# Refining a minibinder against a methionine sulfoxide reductase

A phenylalanine on a beta strand, with isoleucine and valine side chains nearby, is the landmark of this site on a bacterial peptide-methionine (R)-S-oxide reductase. The binder is a helical protein of 65 residues. All structures and binding effects described here come from computation, and none has been measured.

Target sequence: MLLEFVRRLNVTALALLLACAAGVSCDSAKPNQAESARIQTKLEAIPLDQKVQFTNDEWKYILTGRQYYVLRRGGTELPFANAYWHTHEKGIYFCAACANPLFNSDAKYDSGTGWPSFWQPIAGNAVSAANHSSFGGGTEITCARCGSHLGHVFDDGPKPTGLRYCMNSAALKFVKVVGN

Starting binder: MDEAYRRAFEELRELFFEVYGIDPTFTDEEFRELRRLIRRSDPNDPDSPAQKFLRRVAKRYRRRR

Modelled complex:
Amino acid sequence: MLLEFVRRLNVTALALLLACAAGVSCDSAKPNQAESARIQTKLEAIPLDQKVQFTNDEWKYILTGRQYYVLRRGGTELPFANAYWHTHEKGIYFCAACANPLFNSDAKYDSGTGWPSFWQPIAGNAVSAANHSSFGGGTEITCARCGSHLGHVFDDGPKPTGLRYCMNSAALKFVKVVGN
Amino acid sequence: MDEAYRRAFEELRELFFEVYGIDPTFTDEEFRELRRLIRRSDPNDPDSPAQKFLRRVAKRYRRRR
């Protein structure tokens, strides 16, 4: 534990020392920006069929505060005050963290809850469900590729599945397919 | 190829046919590029990098017709 912590600090300190040795001011060095670029590149290099196992600290470098709150801390957005609750365009919803495909717009419906709702994921292996219900009766749904929190599934949805995947908009990135 | 990605390819092709009347064949390189652009794209911006990329794909297939 302590030795692992010291080794991680030493790697960070070495990068700062190298920047200082190259004539760059240590107080002007932007290890967050350089680290963000490095982690972004690492994410983009991972094959489509491989899981992403980043630490929360790594995710924090490349997610917005809102995205991190939802995806990594399990937060829930306010109803009717999120990006996709009333979206009707055709397209695909991807995981905002790892870009795993999650939902097709054809499964989206207006549930009246103020969050985007879907009656099924794009594929059975796109998401993972917890083994038991969370507080409030829903079952936690996570991205199957990176494990990030997305929202909850309920059994009060429409045919054909009877399921309501109630997702946080900040956990999703919508790519619409529109003419023009 | 992962089932979720295979389904995403199929759904994108279906959406392109429905919207543009074309049937594109997405390469692994094209899907990898889309994935890279998604995280940098504002979904409310019609000129986001992902939206521009999709329009370039559509334009290419229309010229082949």

Each trial makes replacements in the parent sequence, meaning the best design so far, and is compared with it.

## Trial 1: Phe31Leu and Arg36Gln

This pair is predicted to impair binding. In the parent, Phe31 on the binder's second helix lies against target Leu48 and Phe94, while Arg36 meets target Glu44. A smaller hydrophobic group and a lost positive charge could each matter, but the variant cannot be placed reliably on the target.

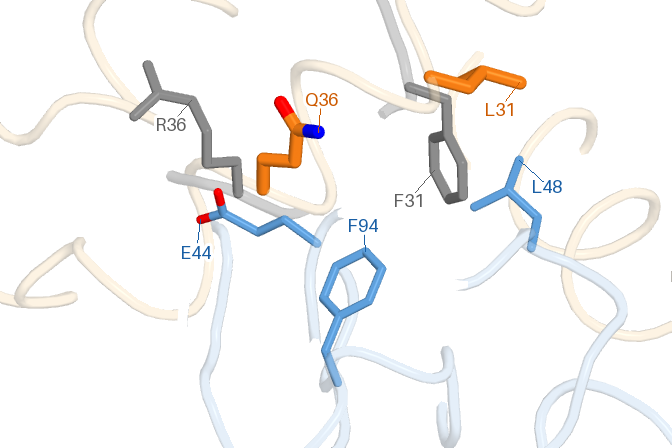
Arg36Gln and Phe31Leu near target Glu44, Leu48 and Phe94, with old side chains gray, new ones orange and target residues blue. Here and below, any dashes link polar atoms that lie close in one sampled model; a bond that most other predictions lack is treated as absent in the text.

## Trial 2: Asp2Thr and Arg7Tyr

The variant is expected to be a weaker binder. Near the binder's N-terminus, Asp2 hydrogen-bonds to target Asn125, and Arg7 rests against target Ile122 and Ala123. The new complex is too uncertain to show which replacement does the harm.

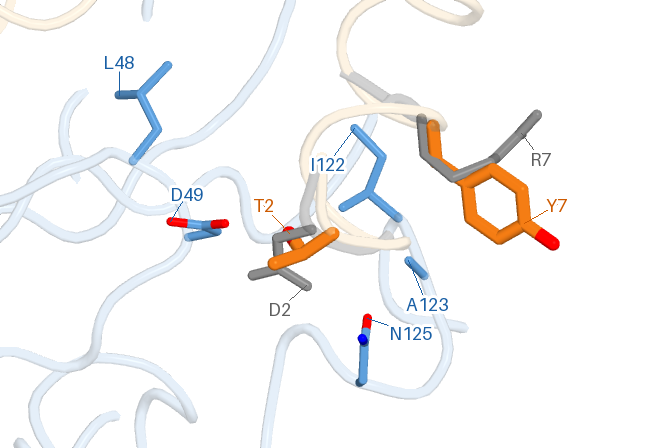
Arg7Tyr and Asp2Thr near target Asp49, Ile122, Ala123 and Asn125.

## Trial 3: Tyr20Ser and Arg39Asp

These replacements are predicted to impair binding severely. Tyr20, on the binder's first helix, covers target Val177 and Val178 and hydrogen-bonds to the Val178 backbone. Binder Arg39 bonds to target Gln40 and the backbones of Ile62 and Ala97. No dependable complex emerges, but serine and aspartate are probably too short to preserve these interactions.

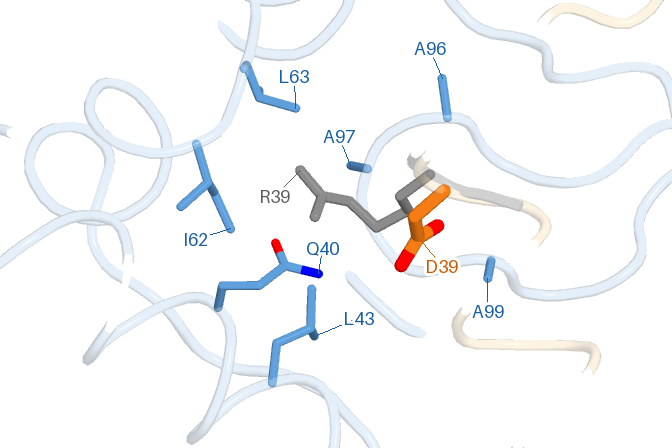
Arg39Asp, overlaid on the parent's pose, near target Gln40, Leu43, Ile62 and Ala97.

## Trial 4: Val19Ser and Tyr20Trp

A weaker binder is expected here. Both original side chains touch target Val177 and Val178. Serine gives up hydrophobic surface, and tryptophan is bulkier than tyrosine and lacks its hydroxyl. Either could matter, though the variant's placement is unresolved.

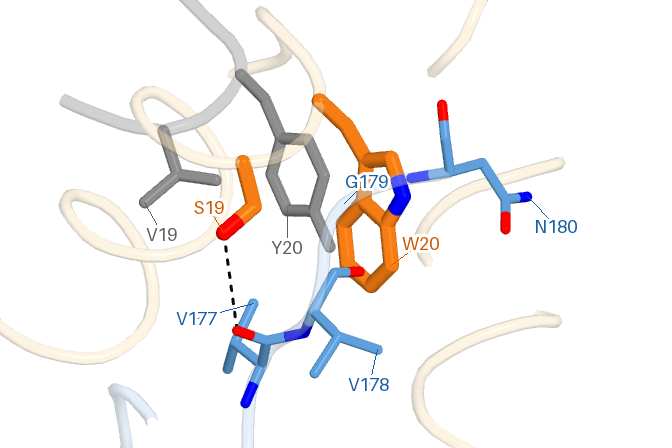
Tyr20Trp and Val19Ser beside target Val177 to Asn180.

## Trial 5: Arg7Tyr, Phe9Tyr, Leu15Tyr and Tyr20Phe

Together, the four are predicted to impair binding greatly. Binder Leu15 fits against target Lys90, Gly91 and Val177, where a ring may be awkward, while Phe9 has no regular partner. The Arg7 side chain and Tyr20 hydroxyl also go. Without a trustworthy complex, these effects cannot be separated.

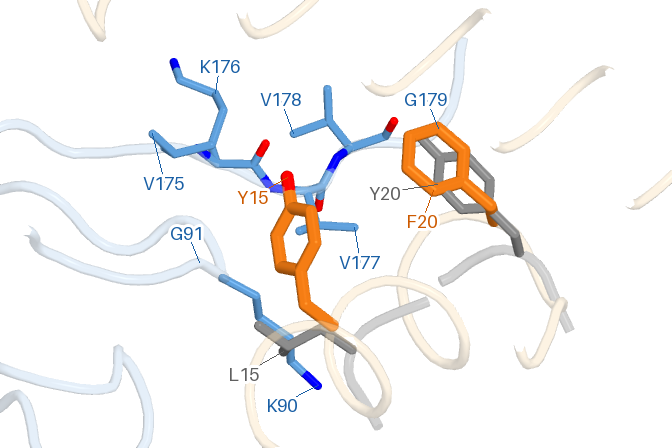
Leu15Tyr and Tyr20Phe, overlaid on the parent's pose, near target Lys90, Gly91, Val177 and Val178.

## Trial 6: Ala4Arg and Phe9Tyr

This variant is expected to be a stronger binder. Ala4, early in the binder's first helix, reaches only target Asn125 and Ala126. Arginine keeps both, extends along target Pro101 and hydrogen-bonds to Asn100, so its length and polar tip seem suited to these loops. Position 9 stays off the interface, making Arg4 the likelier, though unproven, cause. Both replacements enter the parent sequence.

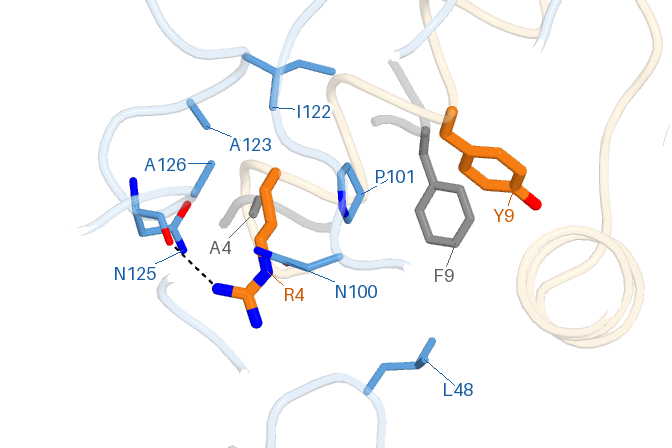
Ala4Arg and Phe9Tyr, with target Asn100, Pro101, Asn125 and Ala126.

## Trial 7: Arg13Lys and Arg35Leu

The pair is predicted to improve binding. Binder Arg35 bonds to the backbone of target Cys98 and Ala99 but sits close to the similarly charged target Arg145. Leucine gives up those bonds, keeps contact with target Leu48 and Ala99, and adds Phe94. Better hydrophobic fit and less repulsion plausibly explain the gain, since position 13 has no lasting contact. Both are carried forward.

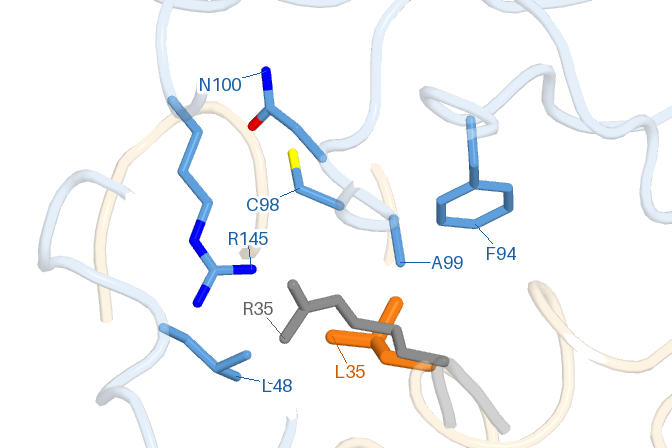
Arg35Leu among target Leu48, Phe94, Ala99 and Arg145.

## Trial 8: Ala8Met and Leu12Ile

A much weaker binder is expected. Binder Ala8 faces target Pro101, and Leu12 just brushes target Ile92 and Val177. Methionine may need too much room, and beta-branched isoleucine suits a helix less well, but no reliable complex confirms either idea.

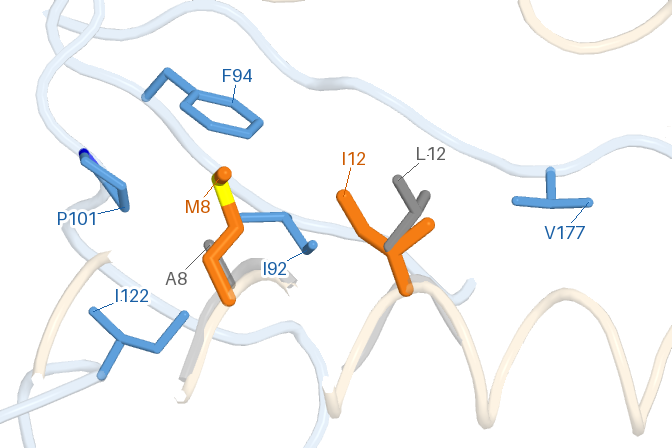
Ala8Met and Leu12Ile, overlaid on the parent's pose, near target Ile92, Phe94 and Pro101.

## Trial 9: Tyr20Ile, Leu35Phe, Arg39Tyr and Pro43Trp

This combination is predicted to impair binding sharply. It removes the backbone bonds made by binder Tyr20 and Arg39, enlarges Leu35 beside target Phe94, and puts a large ring where loop residue Pro43 meets target Tyr84 and Phe174. Crowding is possible, but the variant's position remains uncertain.

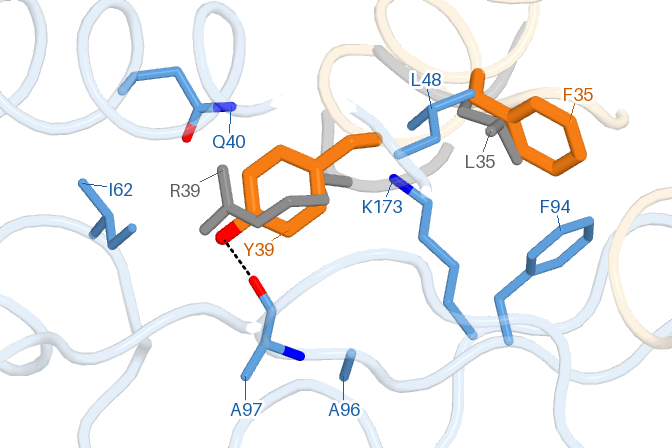
Arg39Tyr and Leu35Phe near target Gln40, Leu48, Phe94 and Ala97.

## Trial 10: Asp2Ala and Asn44Ser

The result is expected to be a much stronger binder. Binder Ala2 loses aspartate's hydrogen bond to target Asn125, while Ser44, in a binder loop, only grazes target Phe174. These local changes do not explain the gain. Elsewhere, binder Ala8 reaches target Phe94, Ile38 gains a backbone bond with target Lys173, and Arg39 trades its bonds to the Ile62 and Ala97 backbones for a salt bridge with target Glu44. The binder may simply settle better. Both replacements are kept.

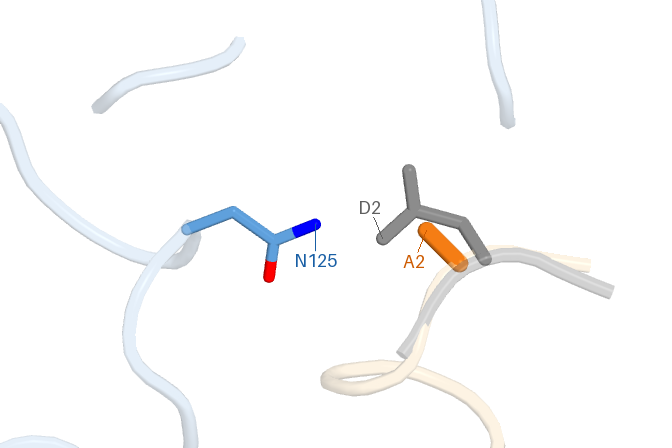
Asp2Ala beside target Asn125.

## Trial 11: Glu3His, Tyr5Met, Glu11Gly and Arg39Tyr

These four are predicted to impair binding. Binder His3 still touches target Ala123, but Met5 loses tyrosine's bond to the target Leu48 backbone. Gly11 loses the bond to target Asn104 and may loosen the helix. Tyr39 exchanges its Gln40 bond and Glu44 salt bridge for bonds to target Cys98 and Arg145. No single loss can be blamed.

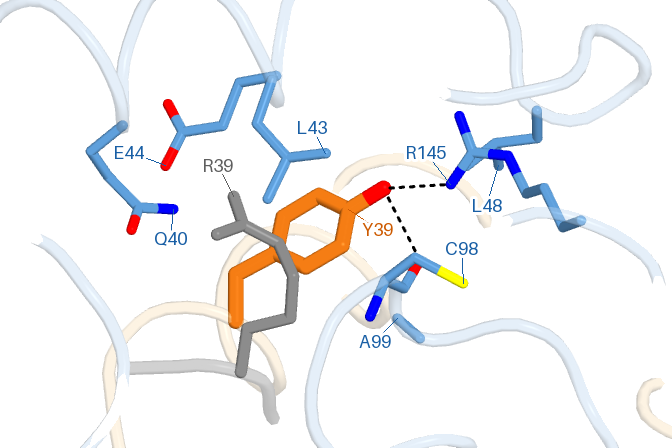
Arg39Tyr among target Gln40, Glu44, Cys98 and Arg145.

## Trial 12: Leu15Met and Tyr20Phe

This design is expected to be a far weaker binder. Binder Met15 adds contact with target Gly91 and Ile92, and Phe20 stays against Val177. Without a hydroxyl, however, Phe20 cannot bond to the target Val178 backbone. That loss may outweigh the extra packing, although binder Arg39 also loses its Gln40 and Glu44 bonds.

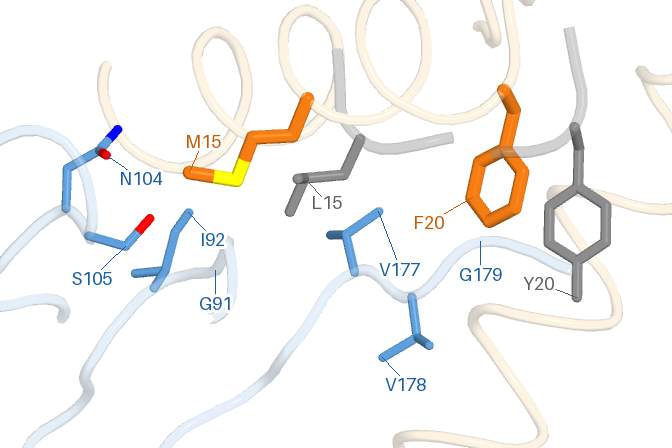
Leu15Met and Tyr20Phe near target Gly91, Ile92, Val177 and Val178.

## Trial 13: Leu15Ala and Arg32Leu

Predicted binding is essentially unchanged. Binder Ala15 keeps target Val177 but loses Lys90, while Leu32 sits more fully against target Leu48 than arginine does. The effects may cancel, or both may be small. The parent sequence stays.

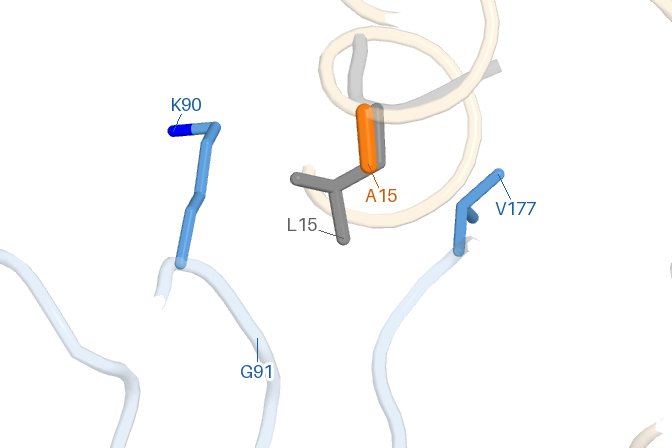
Leu15Ala near target Lys90, Gly91 and Val177.

## Trial 14: Tyr5Phe and Glu18Arg

The two are predicted to impair binding substantially. Binder Phe5 touches more target residues but loses the hydrogen bond to the Leu48 backbone. Position 18 swaps a salt bridge with target Lys90 for one with Asp106. As in trial 12, additional contact may be poor compensation for a tyrosine hydroxyl, though the charge reversal could contribute.

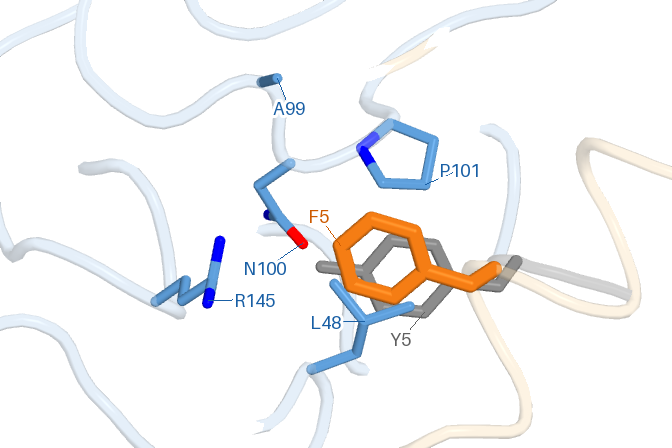
Tyr5Phe among target Leu48, Ala99, Pro101 and Arg145.

## Trial 15: Arg4Tyr and Arg32Met

The variant is expected to be a much weaker binder. Binder Tyr4 retains the bond to target Asn100, and Met32 rests on target Leu48, so the direct contacts offer little explanation. Binder Tyr5 loses its Leu48 backbone bond and Ala8 leaves target Phe94, suggesting a disturbed first helix.

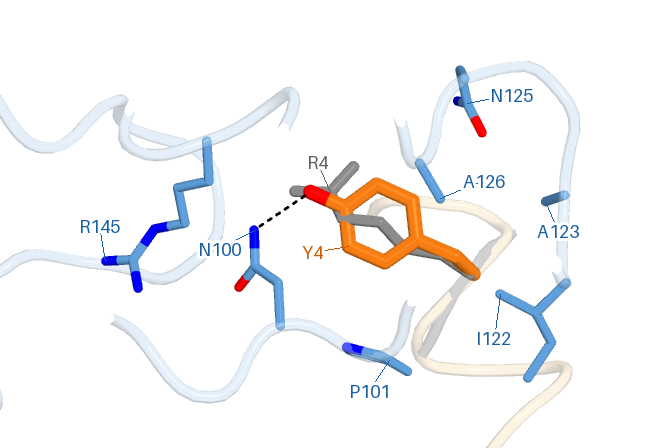
Arg4Tyr near target Asn100, Pro101, Asn125 and Ala126.

## Trial 16: Arg4Ile and Tyr5Ser

This pair is predicted to impair binding heavily. Binder Ile4 touches target Pro101 and Asn125 but cannot hydrogen-bond to Asn100. Ser5 scarcely reaches target Leu48 and loses its backbone bond. The first helix thus appears to lose two neighboring anchors.

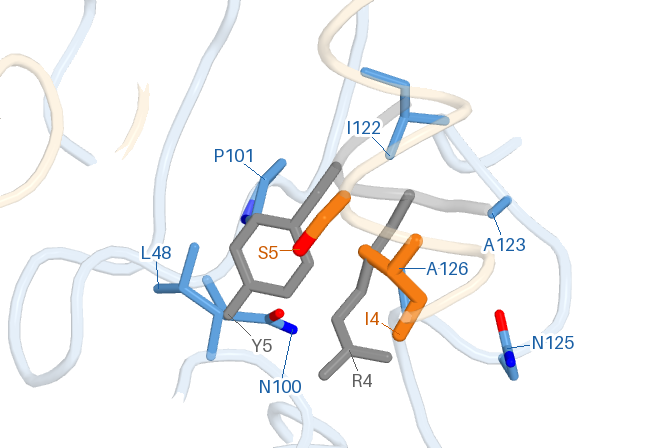
Arg4Ile and Tyr5Ser near target Leu48, Asn100, Pro101 and Asn125.

## Trial 17: Glu3Ser and Leu12Asp

A considerably weaker binder is expected. Binder position 3 moves from target Ala123 to the edge of Asp49, and Asp12 loses leucine's light contact with target Ile92 and Val177. The whole binder shifts, pulling Arg4 off target Asn100 and Pro101. A charge facing this hydrophobic surface is a plausible cause.

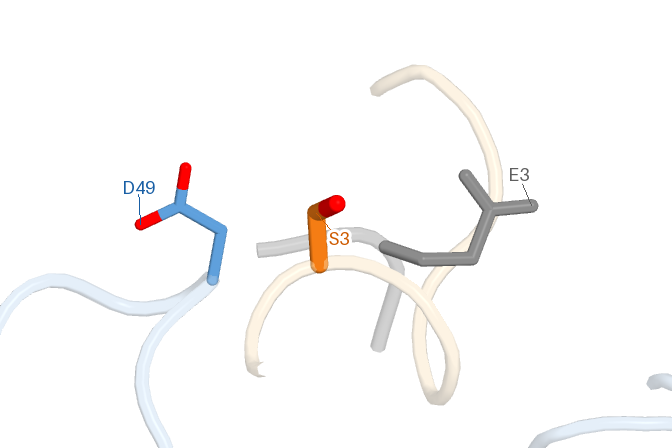
Glu3Ser near target Asp49, with the old binder overlaid on the new pose.

## Trial 18: Tyr9Glu, Glu11Ala, Leu15Met and Arg40Ile

This set is predicted to improve binding. Binder Ala11 gives up the bond to target Asn104 but keeps Ile92 and removes a negative charge near Asp106, although Glu14 now approaches it. Unlike glycine, alanine favors a helix. Met15 extends leucine's contacts to target Gly91, Ile92 and Lys176. Ile40 loses a salt bridge to target Glu44, and position 9 remains off the interface. All four are kept, with credit unassigned. Methionine's presence here points toward Tyr20Phe as the problem in trial 12.

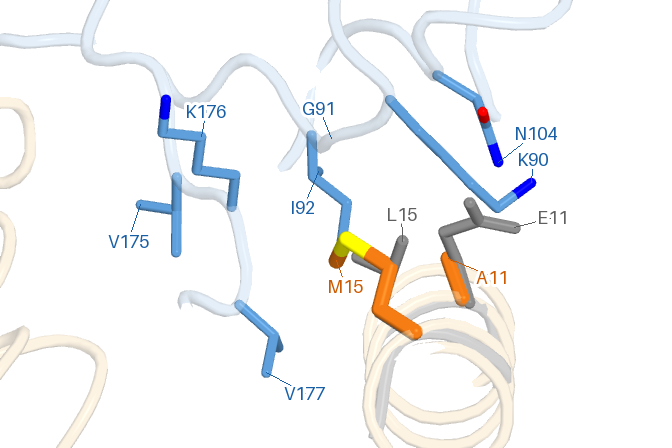
Leu15Met and Glu11Ala near target Lys90, Ile92, Asn104 and Val177.

## The final design and what the target wants

The best design combines trials 6, 7, 10 and 18. It has a confidently modelled interface and is expected to be a much stronger binder than the starting design.

Final binder: MAERYRRAEEALKEMFFEVYGIDPTFTDEEFRELLRLIRISDPSDPDSPAQKFLRRVAKRYRRRR

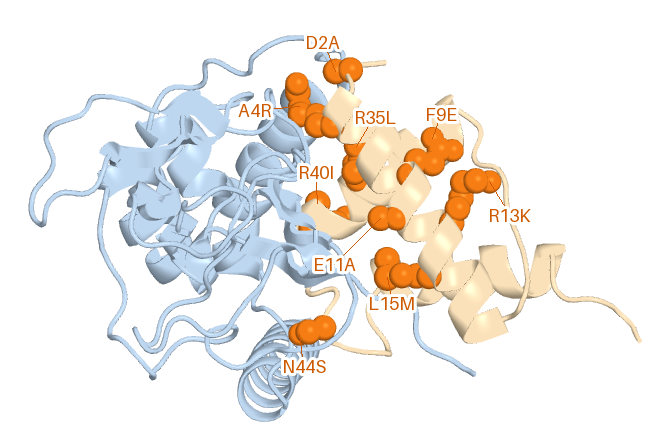
The final complex, with the target pale blue, the binder pale orange and side chains that differ from the start as orange spheres.

The predictions favor a hydrophobic center across target Leu48, Ile92, Phe94 and Val177. The binder covers it with small alanines at 8 and 11, leucines at 12 and 35, flexible methionine at 15 and isoleucine at 38.

Around that center, they favor long side chains that hydrogen-bond: binder Arg4 to target Asn100, Tyr5 to the Leu48 backbone, Tyr20 to the Val178 backbone and Arg39 to Gln40. Every trial replacing one of these four fares worse, though always with other replacements present.

The predictions argue against removing either tyrosine hydroxyl, placing a charge at binder position 12, or adding bulk at 8. They also suggest avoiding positive charge at 35, near target Arg145, and negative charge at 11, near target Asp106.